# A Nanobody on a Helical Face: Interface Changes Against a Glyoxalase/Fosfomycin Resistance/Dioxygenase Domain Protein

The target is a glyoxalase/fosfomycin resistance/dioxygenase domain-containing protein from Pseudomonadota, with the sequence: MIGYVTIGSNDITRSCAFFDAAFEPLGYKRTFEGGGWAGYGPDGKKEGLEIYLATPENGQTACLGNGSMLAFKASSRAAVEAFHAAALAAGGTDEGAPGVRGESDPPFYGAYVRDPEGNKFCAYFKG

The starting binder is a nanobody of 113 residues, numbered sequentially from its first: DVQLQASGGGSVQAGGSLRLSCVASQNLSANTVFGWYRQVPGSQRERVALIYKDSIVYAGSVEGRFTISRDNAKNSIYLQMNNLKPEDSAVYYCRALSDSDYWGQGTQVTVSS

Computed backbone of the complex, before any changes:
């Protein structure tokens, strides 16, 4: 149902440094960078759900949507742990360490971070 | 099946240092997440340090004092603990997480004032 997502950035180079690291354990790699844009796709391919970084089209400062968050599916609990560690090492902020959340069956194992712009993200595994 | 053998614990006075070692019985993939956790009786295990490839994360209470490292040739991870405090007293467990979740048996660290 969702075709692609854009994430606002005020510094594409810094955002790429973060997402190169954070997306690696999720199997996403950079597909391109240039012109105030960068793209990420599964295994670096422009296929499936693509994720873009962009400076705002209107030329104004990118800002946060309070209460908004993208949650990425991880292939394992290890990938959730690796996402959290890589994001923090790359300049992200801790918003919730890897762990079981709620009472779903199978359990929801999730971790939460903010990128250097302050956008919130989750990676999770439901096995 | 992977087995993790933790060692290097002991008793030390506050301000001292210890180095913990954890040896895996087999090679583990580069995608394995390694960590050190600690637990005092009656509490949940808490994360102390994590390493994934070149990415390293520490608990705030140990940052600047503890250093996690790995030696792939020896299938080992280490925790260098400097400037130890009585609050650091706990059983320390190493963990290797890949497709399966492996834990070492633990090694006791006791820091006296």
């Amino acid at each position: 149902m969702i075709g692609y997502v854009t994430i606002g950035s005020n510094d594409i180079t810094r955002s790429c440094a973060f997402f190169d690291a954070a997306f690696e354990p999720l199997g996403y790699k950079r597909t391109f960078e240039g012109g105030g844009w960068a793209g990420y796709g599964p295994d670096g391919k422009k296929e499936g759900l693509e994720i873009y970084l962009a400076t705002p089209e209107n030329g104004q400062t990118a800002c946060l949507g309070n209460g908004s968050m993208l949650a990425f599916k991880a292939s394992s609990r290890a990938a959730v742990e690796a996402f959290h560690a890589a994001a923090l090492a790359a300049g992200g902020t801790d918003e919730g360490a890897p762990g079981v959340r709620g009472e779903s069956d199978p359990p929801f194992y999730g971790a939460y971070v903010r990128d250097p712009e302050g956008n919130k993200f989750c990676a999770y595994f439901k096995g | 099946d992977v087995q993790l053998q933790a060692s290097g614990g002991g008793s030390v006075q506050a301000g001292g240092s210890l180095r913990l070692s954890c040896v895996a019985s087999q090679n583990l993939s580069a995608n394995t997440v390694f960590g050190w956790y600690r637990q005092v009786p009656g509490s949940q295990r808490e994360r102390v340090a994590l390493i994934y490839k070149d990415s390293i994360v520490y608990a705030g209470s140990v940052e600047g004092r503890f250093t996690i490292s790995r030696d792939n040739a020896k299938n080992s991870i280490y925790l260098q603990m400097n400037n130890l405090k009585p609050e650091d007293s706990a059983v320390y467990y190493c963990r290797a997480l890949s497709d399966s979740d492996y834990w070492g048996q633990g090694t006791q660290v006791t820091v006296s004032s």

Every structure and every verdict below comes from computation; no affinity was measured.

## CDR1 and CDR2 over the E81–A89 helix

Trial 1 carried the double mutation N31S/V57A. In the starting design, the first incumbent, the binder's N31 (CDR1) had no steady contact with the target, while its V57 (CDR2) lay against A85 and L88 of a target helix. With both changes in place, binding to the target was predicted to be compromised, and the incumbent stayed. The variant could not be placed on the target with confidence, so its new contacts are unknown. Alanine is smaller than valine and may have covered A85 and L88 less well, but N31S came with it and the two effects cannot be separated.

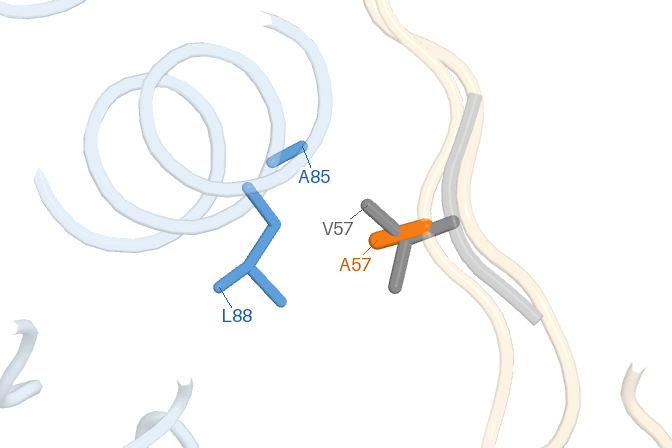
Close-up of V57A, with the old side chain in gray, the new one in orange and target residues A85 and L88 in blue. In every panel, a dashed line is a polar contact in that particular model; some don't hold up in repeat predictions, and the text doesn't count them.

Trial 2 paired V33S with I56W. The binder's V33 (CDR1) rested on the target's E81 and A82; I56 (CDR2) made only marginal contact with A89. The variant's interface was predicted to be about equal to the incumbent's, which was retained. S33 now sat against A78, W56 found no steady partner, and the whole pose moved. The binder's Y37 and R47 gained hydrogen bonds to E81 and H84 respectively, and R47 also lay against A85. In exchange, Y52 and K53 lost their polar links to E24, and S55 lost its contact with A86. The gains probably offset the losses.

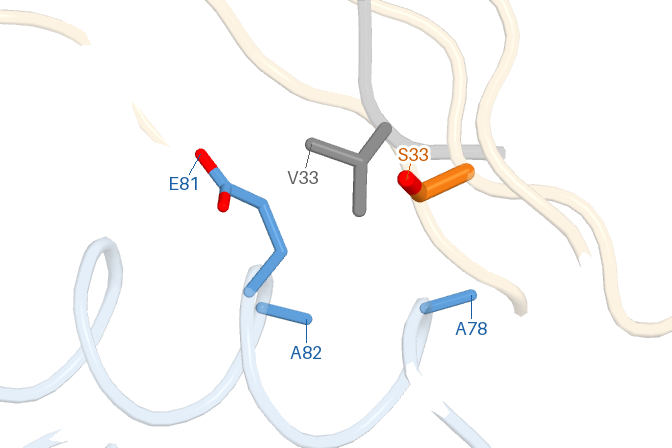
Close-up of V33S, with target residues A78, E81 and A82.

Trial 3 combined Y52F and I56F. The binder's Y52 (CDR2) hydrogen-bonded to the target's E24 and lay against P25 and A82, while I56 grazed A89. The target was predicted to associate with this variant far less readily than with the incumbent, so neither mutation was kept. No dependable placement emerged from which to read new contacts. Phenylalanine keeps an aromatic ring but lacks tyrosine's hydroxyl, so loss of the bond to E24 is a plausible cause, though I56F may have contributed.

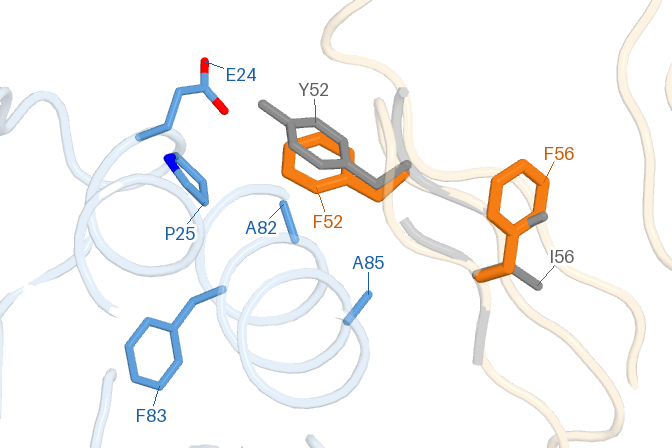
Close-up of Y52F/I56F laid onto the earlier design's pose, with target residues E24, P25, A82, F83 and A85.

## CDR3 beside CDR2

Trial 4 tested S98D alone. The binder's S98 (CDR3) made a slight contact with the target's A78. Had the mutation been adopted, the binder would have been expected to hold the target about as before; the incumbent remained. D98 made the same slight contact with A78. The side chain probably sits too near the margin for its new charge to matter much.

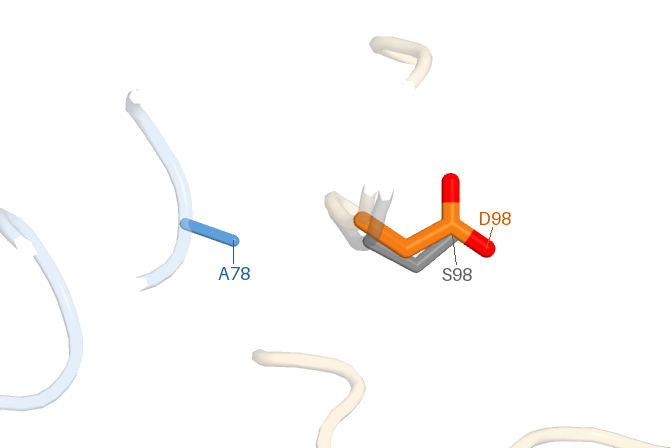
Close-up of S98D, with target residue A78.

Trial 5 joined Y52F to R95N. Y52 still had its hydrogen bond to E24 and its contacts with P25 and A82; the binder's R95 (CDR3) formed a salt bridge with the target's E81. Recognition of the target was predicted to deteriorate severely, and the incumbent was unchanged. The modelling offered no trustworthy position for either new side chain. Asparagine carries no charge and cannot replace the salt bridge to E81, which may be part of the reason, but Y52F was present too and the loss cannot be divided between them.

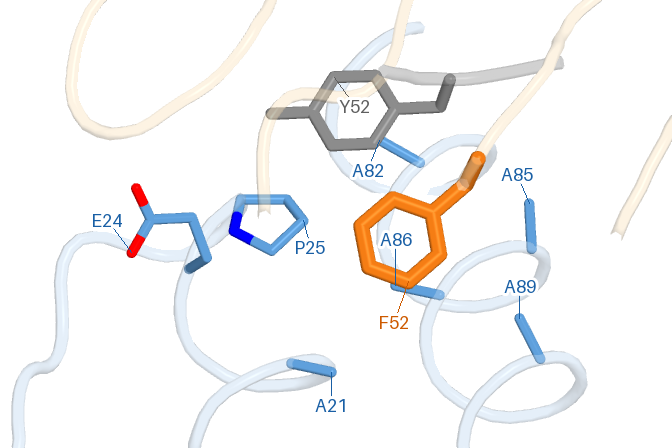
Close-up of Y52F, with target residues A21, E24, P25, A82, A85, A86 and A89.

Trial 6 made one mutation, I56P, in CDR2, where I56 only skimmed the target's A89. Binding was predicted to be strongly compromised, and I56 was kept. The modelled complex was too uncertain to show where P56 would lie. So slight a contact does not account for so large a predicted loss, and the cause stays open.

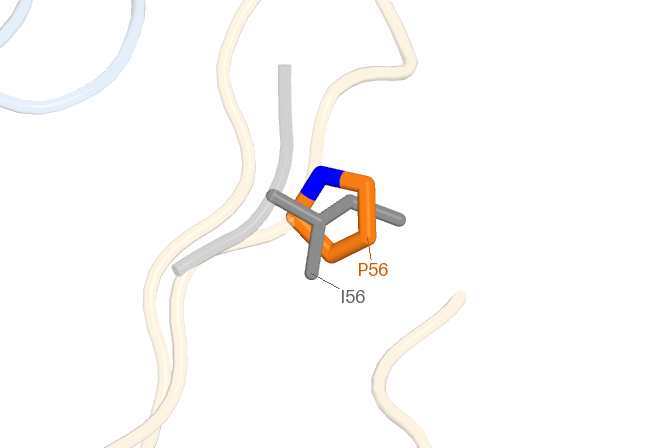
Close-up of I56P laid onto the earlier design's pose, with no target residue close enough to be drawn.

Trial 7 changed L97 of CDR3 to serine. L97 had lain against the target's R77, A78 and E81. The L97S interface was predicted to be better than the incumbent's, and the mutation was carried forward in a new incumbent. S97 itself kept only a light touch on A78, but its neighbours rearranged. V33 moved from E81 to A78, L50 came to rest on E81, and R47 gained a hydrogen bond to the backbone of P98. The smaller side chain may have left room for these residues to settle.

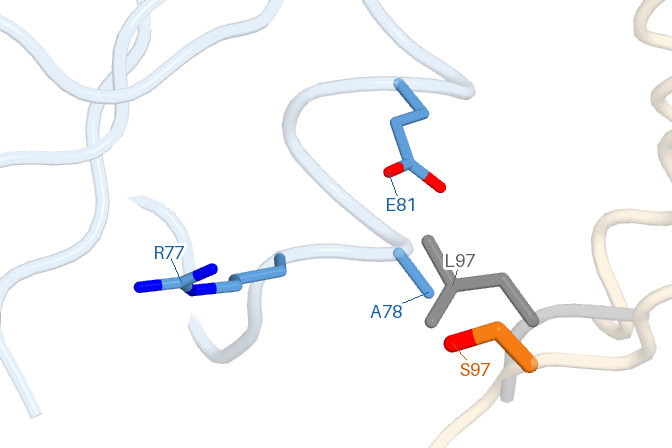
Close-up of L97S, with target residues R77, A78 and E81.

## Position 55 and its surroundings

Trial 8 introduced S55F/S98D. In the L97S design, the binder's S55 (CDR2) lay against the target's A85, and S98 lightly met S76 and A78. The target was predicted to associate with the double variant much less readily than with the incumbent, which stayed in place. Neither new side chain could be located reliably. Phenylalanine is far bulkier than serine and may have fitted poorly, though this pair alone does not show which mutation was responsible.

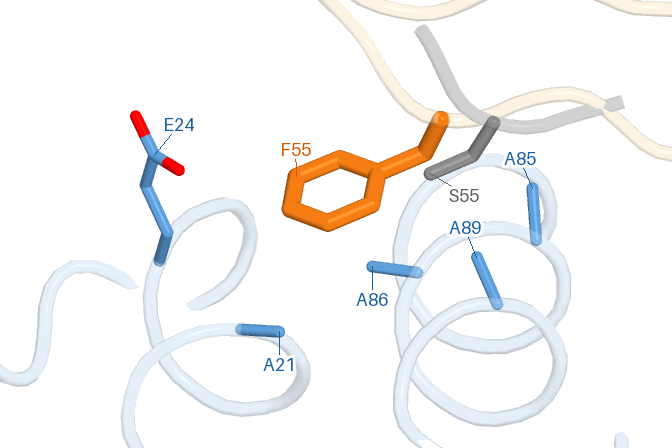
Close-up of S55F, with target residues A21, E24, A85, A86 and A89.

Trial 9 kept that pair of mutations and added T32I, making T32I/S55F/S98D on the same incumbent. T32 (CDR1) had no steady target contact; S55 met A85, and S98 lightly met S76 and A78. With the triple mutation, the binder was predicted to hold the target far more loosely, and nothing was carried forward. Here the contacts could be read. F55 reached A85, A86 and A89, I32 still touched nothing steadily, and D98 kept the light contacts of S98. F55 therefore touched more of the target than S55 had, and the contacts do not explain the loss.

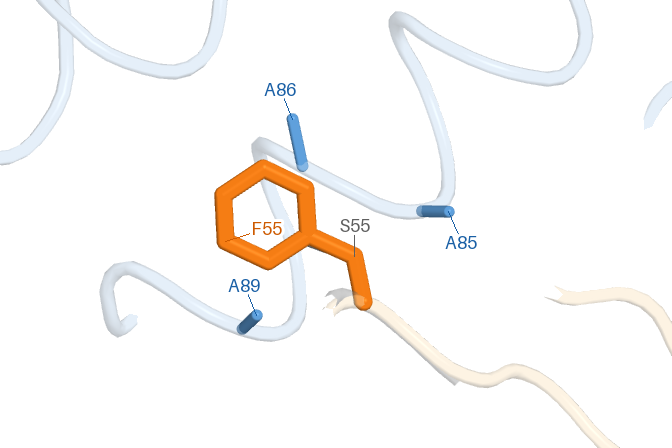
Close-up of S55F, with target residues A85, A86 and A89.

Trial 10 isolated S55F, again replacing a serine that rested on A85. Recognition was predicted to deteriorate greatly, and S55 was retained. F55 lay against A21, A86 and A89, but the pose shifted around it. V33 exchanged A78 for E81, R47 gave up its hydrogen bond to the backbone of P98 for a salt bridge with D94, and L50 lost E81. The large, rigid ring was probably accommodated only at the expense of this arrangement. Since S55F was the only change, the predicted loss belongs to it.

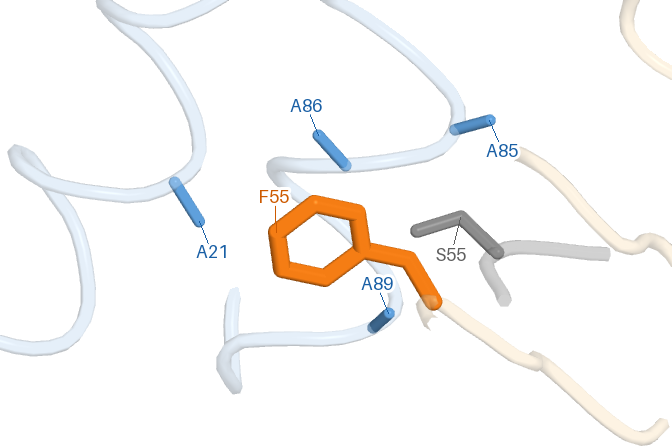
Close-up of S55F, with target residues A21, A85, A86 and A89.

Trial 11 isolated T32I, at the CDR1 position without a steady target contact. Binding was predicted to be essentially untouched, and the incumbent remained. I32 made no steady contact either. A side chain that meets little of the target probably has little direct influence on binding, whether polar or nonpolar.

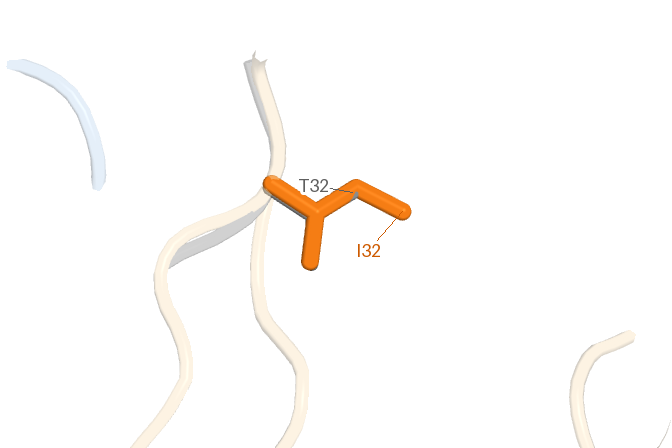
Close-up of T32I, with no target residue close enough to be drawn.

## Position 52, facing E24, P25 and A82

Trial 12 replaced Y52 with isoleucine. Y52 still hydrogen-bonded to E24 and lay against P25 and A82. The Y52I interface was predicted to be far worse than the incumbent's, and the tyrosine stayed. The model did not settle on a pose that would show new contacts. Isoleucine has no polar group with which to replace the hydrogen bond to E24, a likely contributor to the loss.

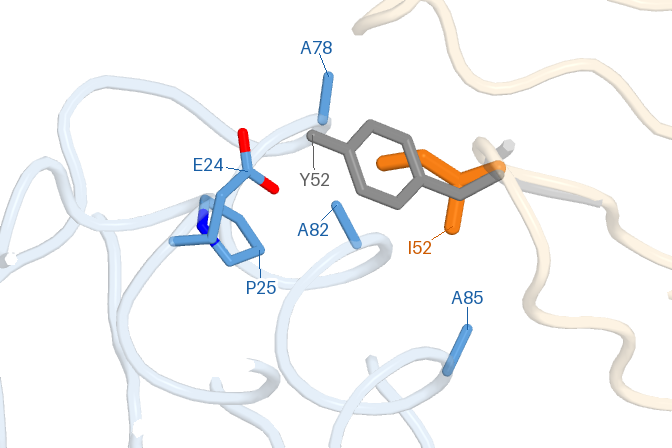
Close-up of Y52I laid onto the earlier design's pose, with target residues E24, P25, A78, A82 and A85.

Trial 13 brought together V33W, Y52R and V57T. V33 rested on A78 and A82, Y52 held E24, P25 and A82, and V57 lay against A85. The target was predicted to associate far less readily with this variant, and all three mutations were dropped. None of the new side chains could be placed with any assurance. Tryptophan is much larger than the valine it replaced and may have crowded the alanines, but the three effects cannot be told apart.

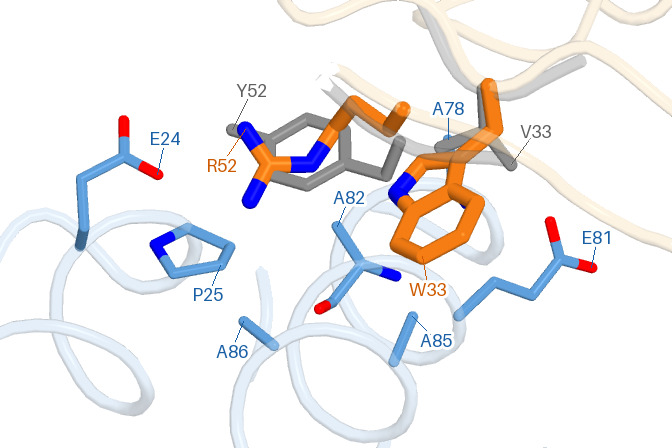
Close-up of V33W/Y52R laid onto the earlier design's pose, with target residues E24, P25, A78, E81, A82, A85 and A86.

Trial 14 combined T32I, I56P and S98D. In the incumbent, neither T32 nor I56 had a steady target contact, and S98 lightly met S76 and A78. With the three mutations adopted, the binder was predicted to hold the target more tightly, so I32, P56 and D98 all entered a new incumbent beside S97. The direct contacts were unchanged. I32 and P56 still had no steady partner, and D98 met S76 and A78 as lightly as S98 had. The contacts do not explain the gain, and it belongs to the combination. T32I alone had made little difference to this same incumbent, and I56P alone had been predicted to be very harmful in the starting design.

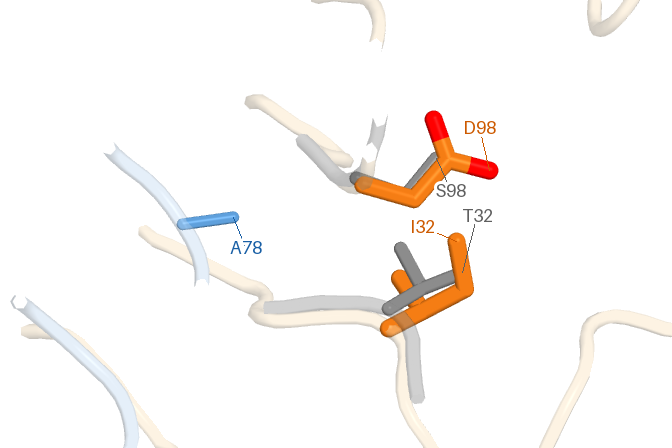
Close-up of S98D and T32I, with target residue A78.

Trial 15 paired L50F with Y52R. The binder's L50 (CDR2) rested on E81, and Y52 held E24, P25 and A82. Recognition was predicted to deteriorate greatly, leaving the incumbent as it was. No credible set of new contacts was obtained. Arginine's charge is opposite to that of E24, but it lacks the aromatic ring that had covered P25 and A82, which may have mattered. L50F could also have contributed.

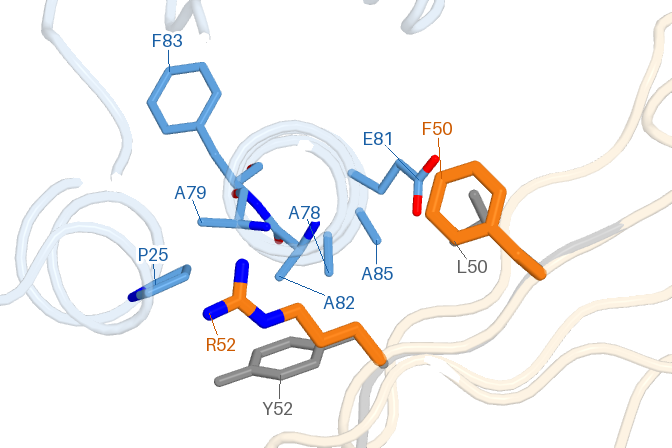
Close-up of Y52R/L50F laid onto the earlier design's pose, with target residues P25, A78, A79, E81, A82, F83 and A85.

Trial 16 made three changes in CDR2: Y52H, S55A and V57L. Y52 had its usual contacts with E24, P25 and A82, S55 lay against A85, and V57 met A85 and L88. Binding was predicted to be severely compromised, and none of the three was kept. The resulting pose was too doubtful to interpret. Histidine is aromatic and polar but smaller than tyrosine, and it may not have served E24, P25 and A82 together. The other two mutations leave that unproven.

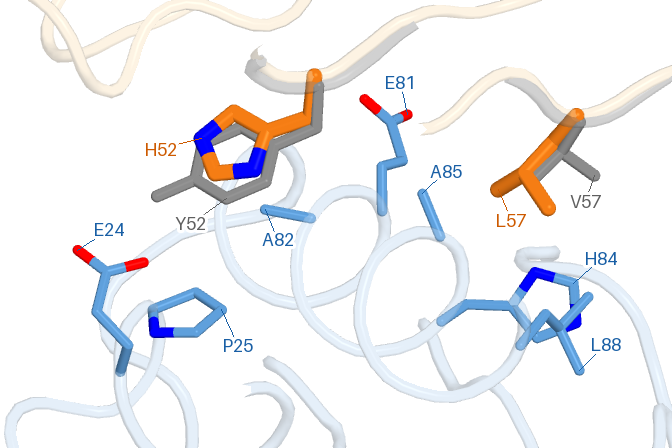
Close-up of Y52H/V57L laid onto the earlier design's pose, with target residues E24, P25, E81, A82, H84, A85 and L88.

Trial 17 tested Y52R alone, against the same tyrosine contacts. The variant's interface was predicted to be far worse than the incumbent's, and Y52 was retained. The new arginine had no reliably modelled position. A charge suited to E24 was evidently not enough in the model, perhaps because the aromatic surface over P25 and A82 was gone.

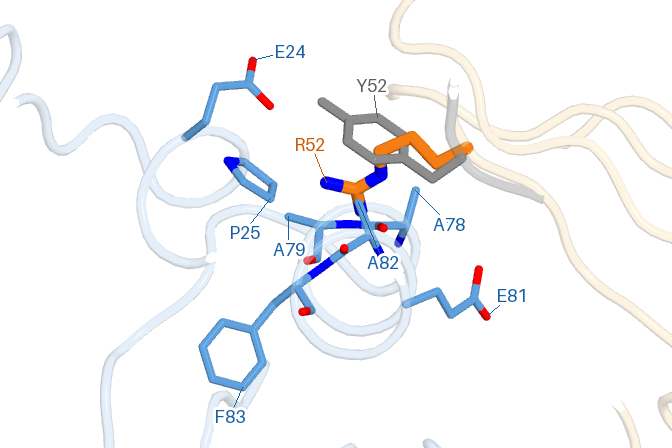
Close-up of Y52R laid onto the earlier design's pose, with target residues E24, P25, A78, A79, E81, A82 and F83.

## Position 55 and the tip of CDR3

Trial 18 joined S55M to D99T. S55 rested on A85, and the binder's D99 (CDR3) lightly met S76. The target was predicted to associate more readily with this variant than with the incumbent, and both mutations were adopted. M55 spread over A85, A86 and A89, while T99 kept the light contact with S76. Methionine is nonpolar and flexible, so it probably suits this alanine-rich surface, although D99T was not tested separately.

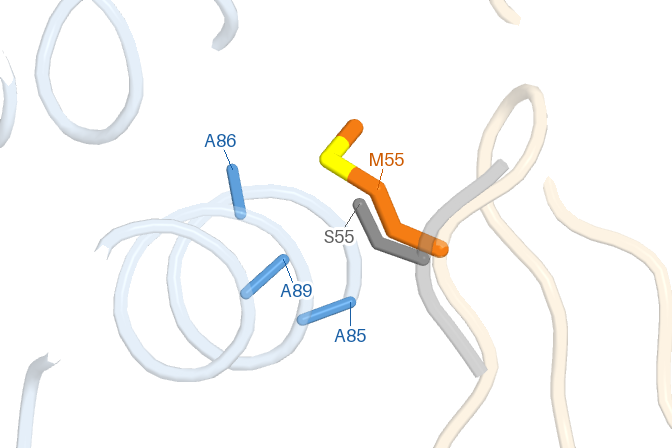
Close-up of S55M, with target residues A85, A86 and A89.

That was the last trial, and its variant is the overall best. It differs from the starting design by T32I, S55M, I56P, L97S, S98D and D99T, and its predicted improvement over that design is large. Its sequence is: DVQLQASGGGSVQAGGSLRLSCVASQNLSANIVFGWYRQVPGSQRERVALIYKDMPVYAGSVEGRFTISRDNAKNSIYLQMNNLKPEDSAVYYCRASDTSDYWGQGTQVTVSS

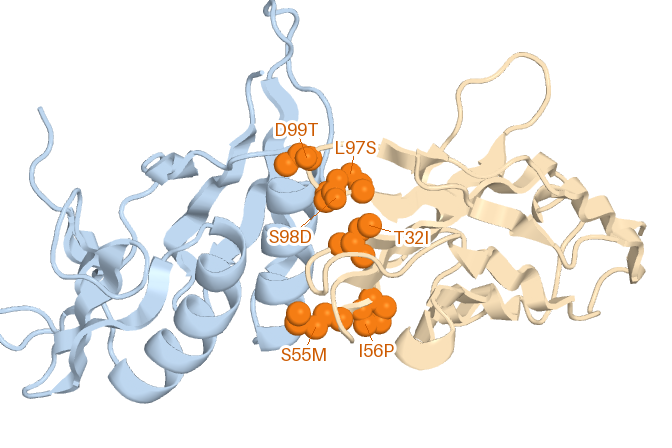
The whole final complex, with the target in pale blue, the binder in pale orange and the side chains that differ from the start as orange spheres.

## What this target wants from a binder

The predictions favor a binder that combines a few well-placed polar contacts with modest nonpolar side chains over the alanine-rich helix. Position 52 has the clearest requirement. Tyrosine joins a hydrogen bond to E24 with an aromatic surface over P25 and A82. Isoleucine and arginine each failed there alone in the predictions, and phenylalanine and histidine did so in company with other mutations. Neither a ring nor a suitable charge appeared sufficient by itself.

Around that tyrosine, the final model keeps positive charges opposite the target's acids: K53 with E24 and R95 with E81. K53 was never varied, and R95 was changed only alongside Y52, so their importance is inferred from their contacts. R47, also untested, meets P98 and hydrogen-bonds to its backbone.

Position 55 favors a side chain that can cover A85, A86 and A89 without displacing the rest. Methionine appeared in an improved pair, whereas phenylalanine alone brought a large predicted loss, so added contact is not sufficient. Valine at 57 suits A85 and L88 in the model; alanine, threonine and leucine appeared only in losing combinations, which makes the preference provisional. Valine at 33 and leucine at 50 also belong to the final interface, but the evidence there is weaker. V33S formed part of a neutral pair, and the larger aromatic replacements at both positions were tested only beside Y52R.

At position 97, the predictions favor small serine over leucine, a reminder that removing a contact can help its neighbours. Positions 32 and 98 tolerated their single mutations with little change. Proline at 56 calls for caution, since it was predicted to be very harmful alone in the starting design yet was part of a later improvement. The predictions therefore favor keeping Y52 and its charged neighbours, avoiding a bulky ring at 55, and retesting peripheral mutations whenever the surrounding design changes.